# Binding a bacterial DUF86 domain-containing protein with a nanobody, one replacement at a time

The target is a DUF86 domain-containing protein from Bacteria (the stretch shown may be one domain of it), and the binder is a nanobody.

Target sequence: MAEHHLTLLLEMLGLLERYRRTISRADMDTDREAWLKVKAALEVSAQCAIDLAMELVARRRLGSPQTYRETFGMLARAGILEAGLARELEGWAGLRNVLVHLYTTLDLDRVHAALGETAALRSFHALAARELLHHRP

Starting binder sequence: QVQLVESGGGLVQPGGSLRLSCAASRSISDVIYAGWYRQAPGKERESVASHYIPDHTYYADSVKGRFTISRDNAKNTVYLQMNSLKPEDTAVYYCTTFSLADSRFSWGQGTQVTVSS

Predicted complex (target, then binder):
Amino acid sequence: MAEHHLTLLLEMLGLLERYRRTISRADMDTDREAWLKVKAALEVSAQCAIDLAMELVARRRLGSPQTYRETFGMLARAGILEAGLARELEGWAGLRNVLVHLYTTLDLDRVHAALGETAALRSFHALAARELLHHRP
Amino acid sequence: QVQLVESGGGLVQPGGSLRLSCAASRSISDVIYAGWYRQAPGKERESVASHYIPDHTYYADSVKGRFTISRDNAKNTVYLQMNSLKPEDTAVYYCTTFSLADSRFSWGQGTQVTVSS
Repeated sequence: MAEHHLTLLLEMLGLLERYRRTISRADMDTDREAWLKVKAALEVSAQCAIDLAMELVARRRLGSPQTYRETFGMLARAGILEAGLARELEGWAGLRNVLVHLYTTLDLDRVHAALGETAALRSFHALAARELLHHRP
Repeated sequence: QVQLVESGGGLVQPGGSLRLSCAASRSISDVIYAGWYRQAPGKERESVASHYIPDHTYYADSVKGRFTISRDNAKNTVYLQMNSLKPEDTAVYYCTTFSLADSRFSWGQGTQVTVSS
């Protein structure tokens, strides 16, 4: 349900900002727990964005996406997302795909940098909240 | 649980300004999201302004350039500066926050803003 995913994405945005301030790039090499925190928070953040996008597609009756990445493109073609924001969110879907595969070699510089590159997730949360929550209960 | 109390509403002429305050019952240092919503009689509640940590803001198109959300952690207060007010801004304004520690939204009781000649 939309409210759950909106709440979880906010939690993850809070954790991403905390980890940006408290977990150094060097910690990623030497502290397995720190690495797992960053990986999990990024992965869950991206998944929440994908799930919200799928809810928007369903609510607007835009069709059936074949991939997570395609979901954001559908929203852009429908005028719900600006094209630039959609491209950034497609990048988050790509990052999520890399993060979920345990045997994939990870570029830790890129993974750590993602902690500071969350503006698209914030923009999308604001949009999704407006589009999916019309009334205060 | 955080309790929120809005103040600063009232009657103002078109073109005037008001500053709304949202006082929190405890520290807002762990608040990752704050927002202002409004609801006019007979209309749906709508988002007006949003603030995400560390300092990213978003506004409804109808208020962009006229309203500014801000927060002062030392005073445990979230603000909405409203300039160039129009009759269509007439509504009850509600403050909301989302705290990472609580993982939930808190809402105020609202403050009335009336813009009328």

Structures and outcomes here are all computed: a structure prediction model's view of the interface, not an assay, decides each verdict. Residues are numbered sequentially along each chain as shown, not by an antibody scheme.

## 1. Y52F + S103T

In the Y52F + S103T variant, the interaction with the target was predicted to be weakened, so the starting binder remained the working design. Y52, in CDR2, lay against the target's L10, R122, H125 and A126, and its side chain hydrogen-bonded to H125 and to the backbone of A126. S103, in CDR3, hydrogen-bonded to the target's E11. The model gave no reliable placement for the variant, so its new contacts can't be read. Phenylalanine has no hydroxyl, so losing the Y52 hydrogen bonds probably hurt, but S103T came along and the blame can't be divided.

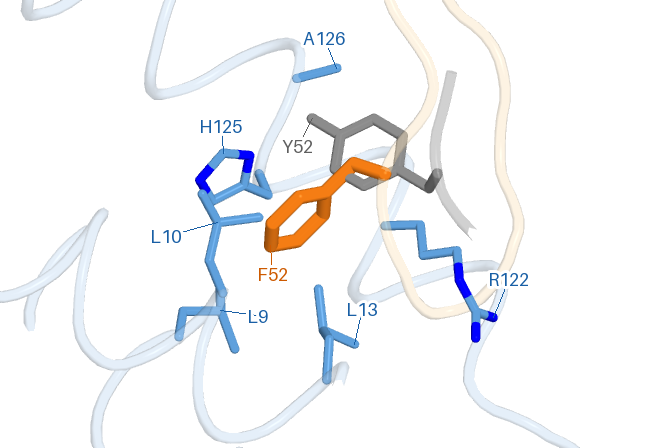
Y52F, with the old side chain in gray, the new one in orange and the target's L9, L10, L13, R122, H125 and A126 in blue, the variant laid onto the earlier design's pose. Here and below, any dashes link polar atoms that lie close in one sampled model; the text goes by what most predictions agree on, which may be fewer bonds.

## 2. F98Y + L100K

Tagged F98Y + L100K, the binder was predicted to bind the target less readily, and the candidate was dropped. Both residues are in CDR3. F98 touched the target's T7, L10 and E11, while L100 sat against E11 and G14. The variant's pose was too uncertain to show what replaced those contacts. A likely reason is that both replacements put polar groups where greasy side chains had been, though the pair can't be separated.

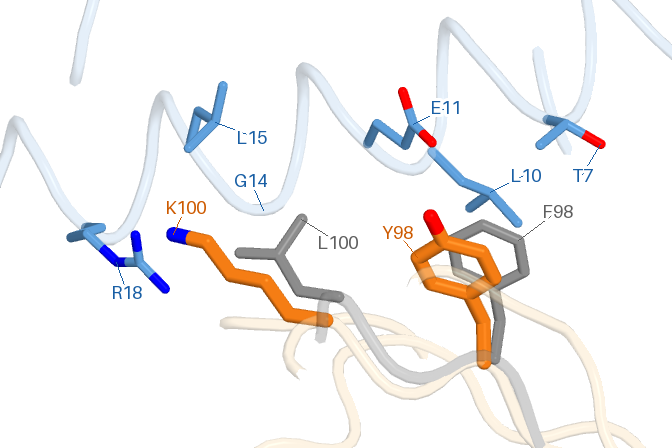
F98Y and L100K near the target's T7, L10, E11, G14, L15 and R18, the variant laid onto the earlier design's pose.

## 3. Y33F + F98V

When Y33F + F98V was modeled, the complex with the target was predicted to be strongly destabilized, and the working design stood. Y33, in CDR1, rested on the target's L10, and F98 in CDR3 covered T7, L10 and E11. No trustworthy set of new contacts emerged. Valine is much smaller than phenylalanine, so lost coverage around L10 may be part of the story, but the Y33F share is unknown.

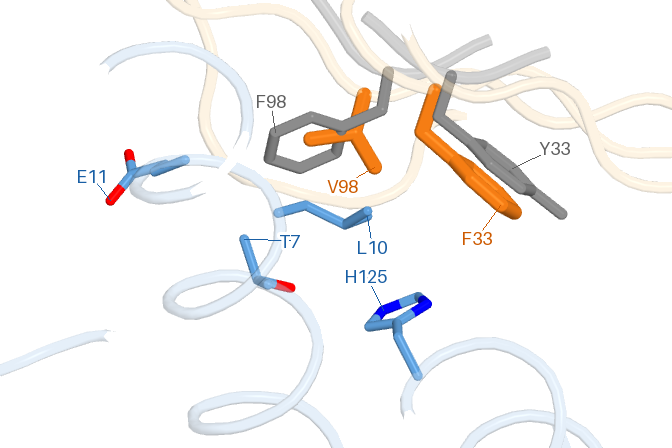
F98V and Y33F near the target's T7, L10, E11 and H125.

## 4. L100S

Judged against the working design, the L100S variant's hold on the target was predicted to be looser, so L100 was kept. This CDR3 leucine sat against the target's E11 and G14. The model was unsure where the variant would dock. Serine is small and polar, so it probably could not supply the greasy surface leucine gave, and here no second replacement muddies the reading.

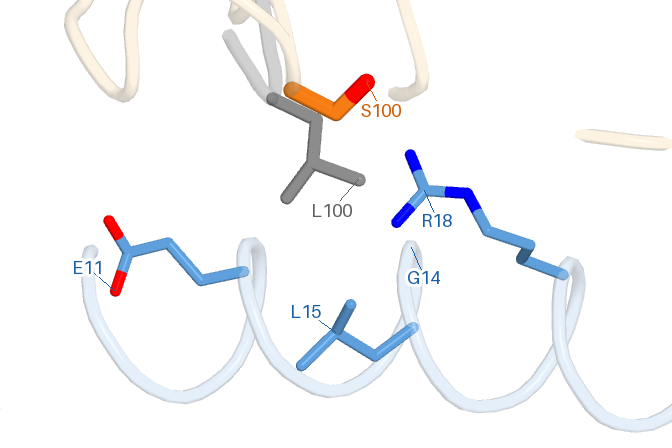
L100S near the target's E11, G14, L15 and R18.

## 5. Y33S

Y33S was predicted to render the binder far less potent at binding the target than the working design, which carried on unchanged. Y33 is in CDR1, where its contact was with the target's L10. After the replacement the model offered no dependable pose. Serine lacks the aromatic ring, and losing that bulk beside a leucine is the plausible cause.

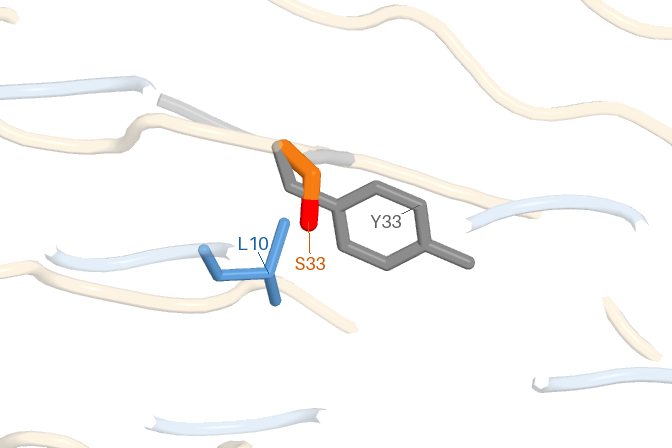
Y33S near the target's L10, the variant laid onto the earlier design's pose.

## 6. Y52E

The consequence of Y52E was, by prediction, greatly weakened binding, and Y52 stayed. In CDR2, this tyrosine touched the target's L10, R122, H125 and A126 and hydrogen-bonded to H125 and the A126 backbone. The variant's contacts could not be assigned with confidence. Glutamate might have been expected to suit R122, but it has no aromatic ring to lay against L10 and A126, which may have mattered more.

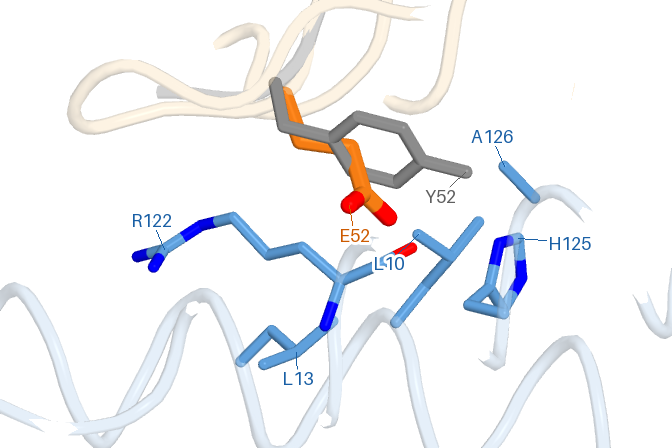
Y52E near the target's L10, L13, R122, H125 and A126, the variant laid onto the earlier design's pose.

## 7. I53N + Y58Q

In the I53N + Y58Q variant, the interaction with the target was predicted to be weakened, and neither replacement was carried forward. Both positions are in CDR2. I53 touched the target's E17. Y58 contacted R122, S123 and A126, with hydrogen bonds to the S123 side chain and backbone. The variant's arrangement was unclear. Both replacements trade away nonpolar surface, a reasonable suspect, but the two effects can't be told apart.

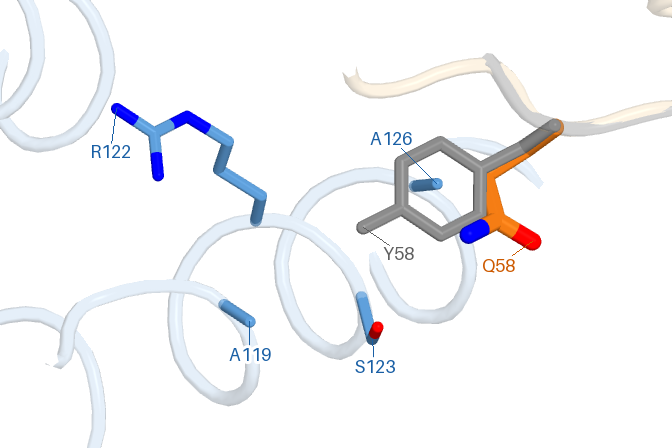
Y58Q near the target's A119, R122, S123 and A126, the variant laid onto the earlier design's pose.

## 8. H56F

Tagged H56F, the binder was predicted to bind the target more readily, and this candidate became the working design. H56, in CDR2, had touched the target's R122; F56 touched both R122 and S123. There was a cost next door, where the binder's Y58 lost its contact with R122 and both hydrogen bonds to S123. Phenylalanine's more greasy ring may have made up for that, though the contact list alone doesn't settle why the balance came out favorable.

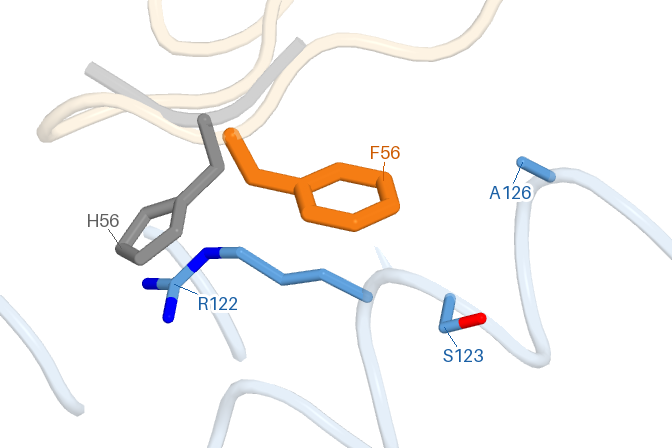
H56F near the target's R122, S123 and A126.

## 9. L100I

When L100I was modeled, the complex with the target was predicted to be destabilized, so the working design kept its leucine. In CDR3, L100 now touched the target's E11, G14 and L15. The model did not commit to a pose for the variant. Isoleucine is just as greasy and about the same size, so the difference probably lies in shape: its branch sits closer to the backbone.

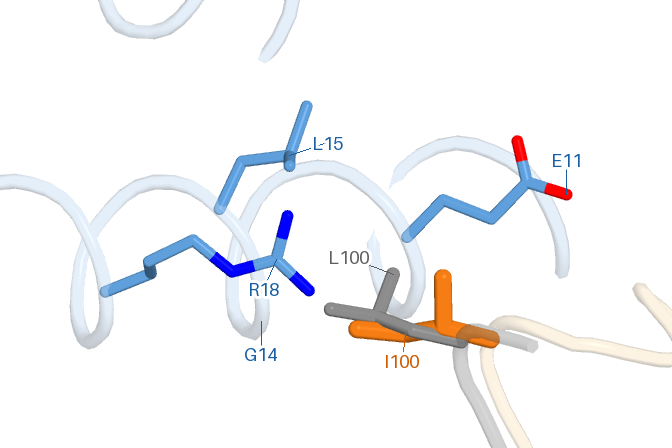
L100I near the target's E11, G14, L15 and R18.

## 10. P54K

Judged against the working design, the P54K variant's hold on the target was predicted to be much looser, and P54 was retained. This CDR2 proline touched the target's E17. On charge alone, lysine beside a glutamate looks attractive, yet the prediction went the other way and gave no firm pose to explain it. One possibility is that the loop needs proline's rigidity, which a long, flexible lysine does not provide.

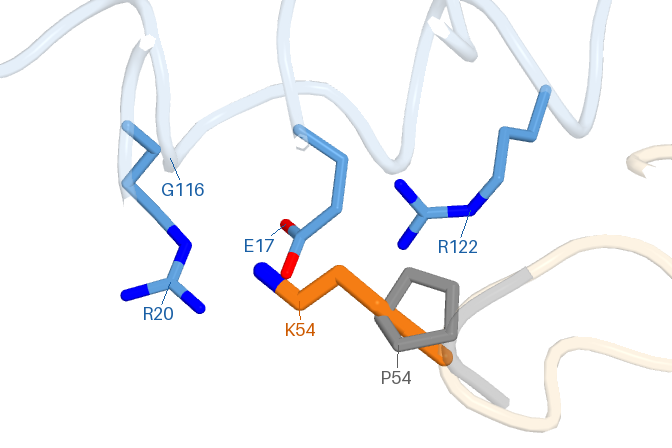
P54K near the target's E17, R20, G116 and R122.

## 11. I32V + D102T

I32V + D102T was predicted to render the binder more potent at binding the target than the working design, so both replacements were carried forward. In CDR1, I32 had touched the target's L10 and G14; the smaller V32 kept only G14. In CDR3, neither D102 nor T102 made a steady contact with the target. The binder's R45 also lost a hydrogen bond to the backbone of H135. On paper that is a net loss of contacts, so they do not explain the gain, and it can't be credited to either replacement.

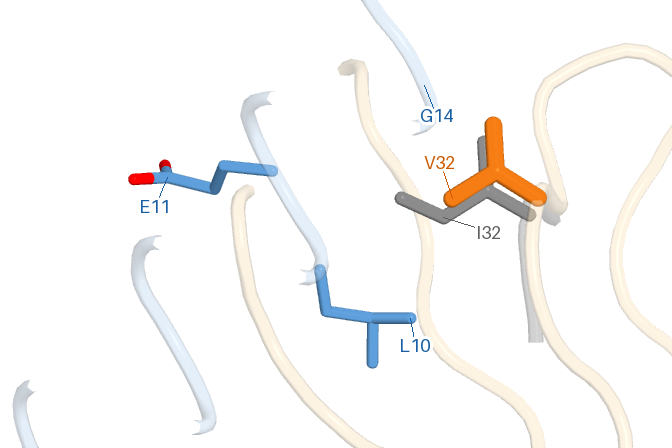
I32V near the target's L10, E11 and G14.

## 12. F98I

The consequence of F98I was, by prediction, greatly weakened binding, and the working design was left alone. F98, in CDR3, still covered the target's T7, L10 and E11. The variant gave no settled pose. Isoleucine is greasy but not aromatic, so the missing ring is the likeliest problem. This time F98 was replaced on its own, so the loss belongs to this position.

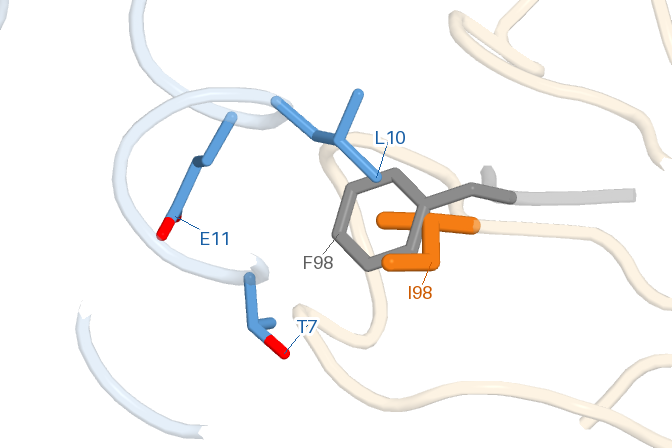
F98I near the target's T7, L10 and E11.

## 13. Y58D

In the Y58D variant, the interaction with the target was predicted to be greatly strengthened, and D58 entered the working design. In CDR2, Y58 had been touching the target's A126 and hydrogen-bonding to R130. D58 kept the A126 contact and formed a salt bridge with R130. Elsewhere, the binder's V32 gained the target's L13, Y33 gained P137 and Y37 gained H135. Pairing a negative charge with the arginine is the natural explanation, with those extra contacts possibly helping.

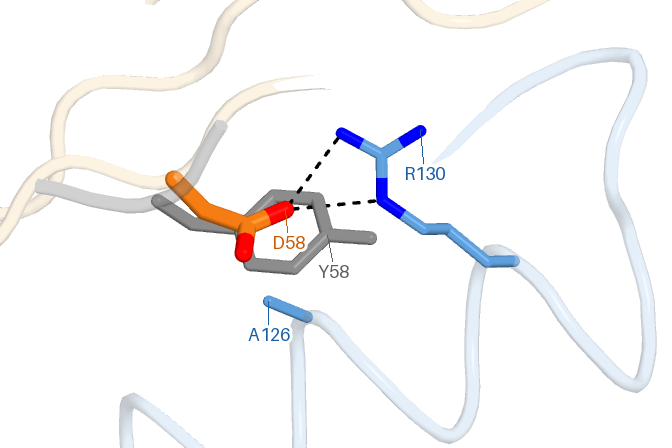
Y58D near the target's A126 and R130.

## 14. D58S

Tagged D58S, the binder was predicted to bind the target less readily, so D58 stayed. S58 still reached the target's R130, through hydrogen bonds from both its side chain and its backbone, but it lost A126, and the binder's V32 lost L13. Serine carries no charge, so it can't form the salt bridge. Hydrogen bonds to R130 were apparently not an adequate substitute.

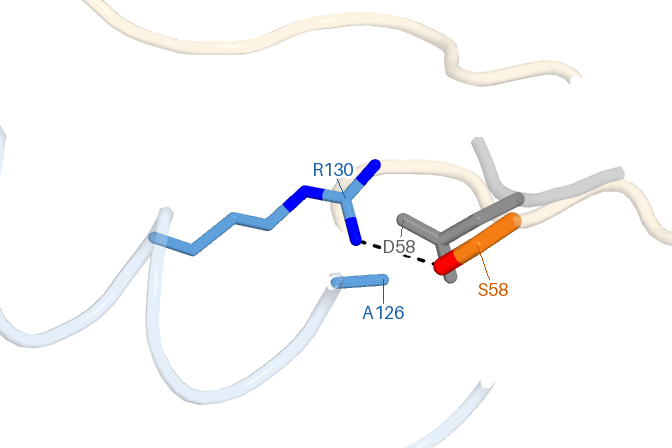
D58S near the target's A126 and R130.

## 15. Y52D + L100W

When Y52D + L100W was modeled, the complex with the target was predicted to be strongly destabilized, and the working design did not change. Y52 in CDR2 still had its contacts with the target's L10, R122, H125 and A126 and its two hydrogen bonds, and L100 in CDR3 still touched E11, G14 and L15. The variant's own contacts were not resolved. Aspartate is short and has no ring to replace tyrosine's, while tryptophan may be too bulky for leucine's place; how much each contributed is unknown.

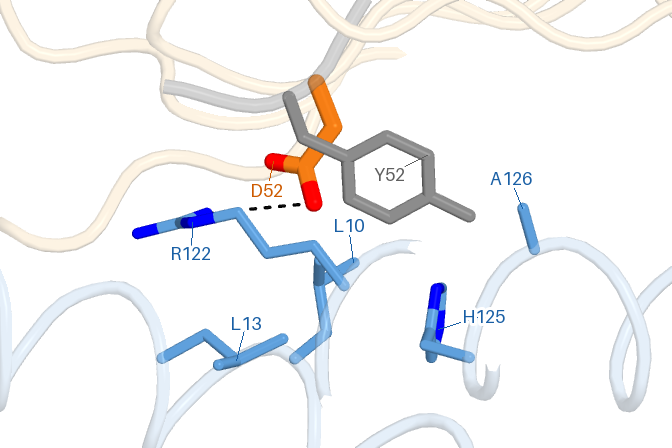
Y52D near the target's L10, L13, R122, H125 and A126.

## 16. D58Y + T102D

Judged against the working design, the D58Y + T102D variant's hold on the target was predicted to be much looser, and neither replacement was kept. Y58 in CDR2 touched the target's A126 and hydrogen-bonded to R130, but the salt bridge was gone. Position 102 in CDR3 again made no steady contact. The binder's Y33 also lost P137, and Y37 lost H135. Losing the charge pair fits the drop, though T102D's share can't be isolated.

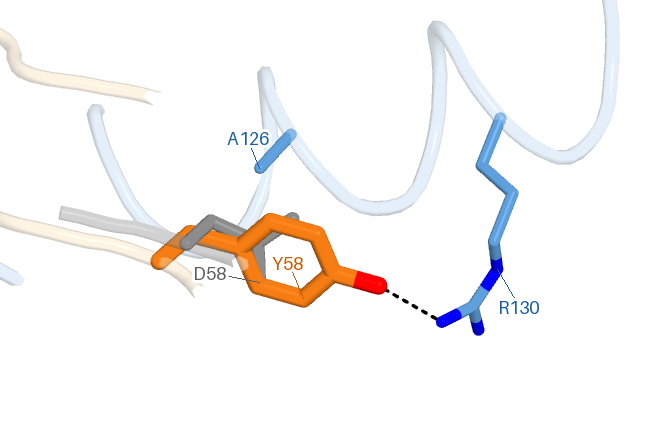
D58Y near the target's A126 and R130.

## The design that came out ahead

The overall best was the working design from candidate 13, which carries I32V, H56F, Y58D and D102T. Its predicted hold on the target is far stronger than the starting binder's.

Final binder sequence: QVQLVESGGGLVQPGGSLRLSCAASRSISDVVYAGWYRQAPGKERESVASHYIPDFTDYADSVKGRFTISRDNAKNTVYLQMNSLKPEDTAVYYCTTFSLATSRFSWGQGTQVTVSS

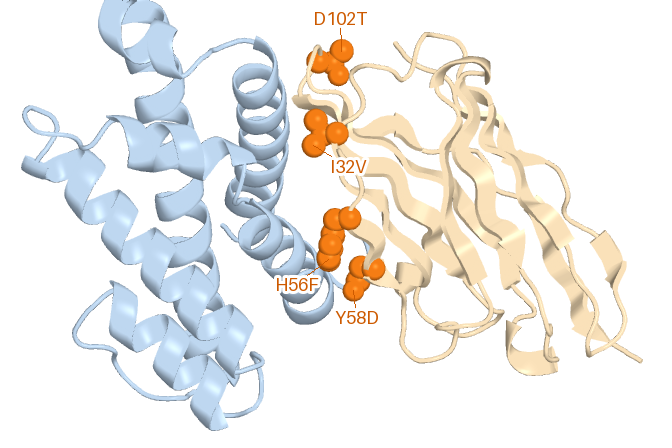
The whole final complex, with the target in pale blue, the binder in pale orange and the side chains that differ from the start as orange spheres.

## What this target wants from a binder

The predictions favor a greasy, aromatic-rich surface over the target's L10, E11 and G14. At F98, keep phenylalanine: isoleucine alone failed badly, and tyrosine and valine did poorly in pairs. At L100, keep leucine: serine and isoleucine each lost ground alone, as did lysine and tryptophan in company. Y33 should keep its ring; serine was very costly, while phenylalanine was tested only alongside F98V.

In CDR2, Y52 appears to need both its ring and its hydroxyl, although only the glutamate swap was tested alone. Avoid lysine at P54. Phenylalanine suits position 56, beside R122 and S123. Position 58 wants an acid facing R130: aspartate beat tyrosine and serine there. I32V and D102T are worth keeping together, but which one helps remains open.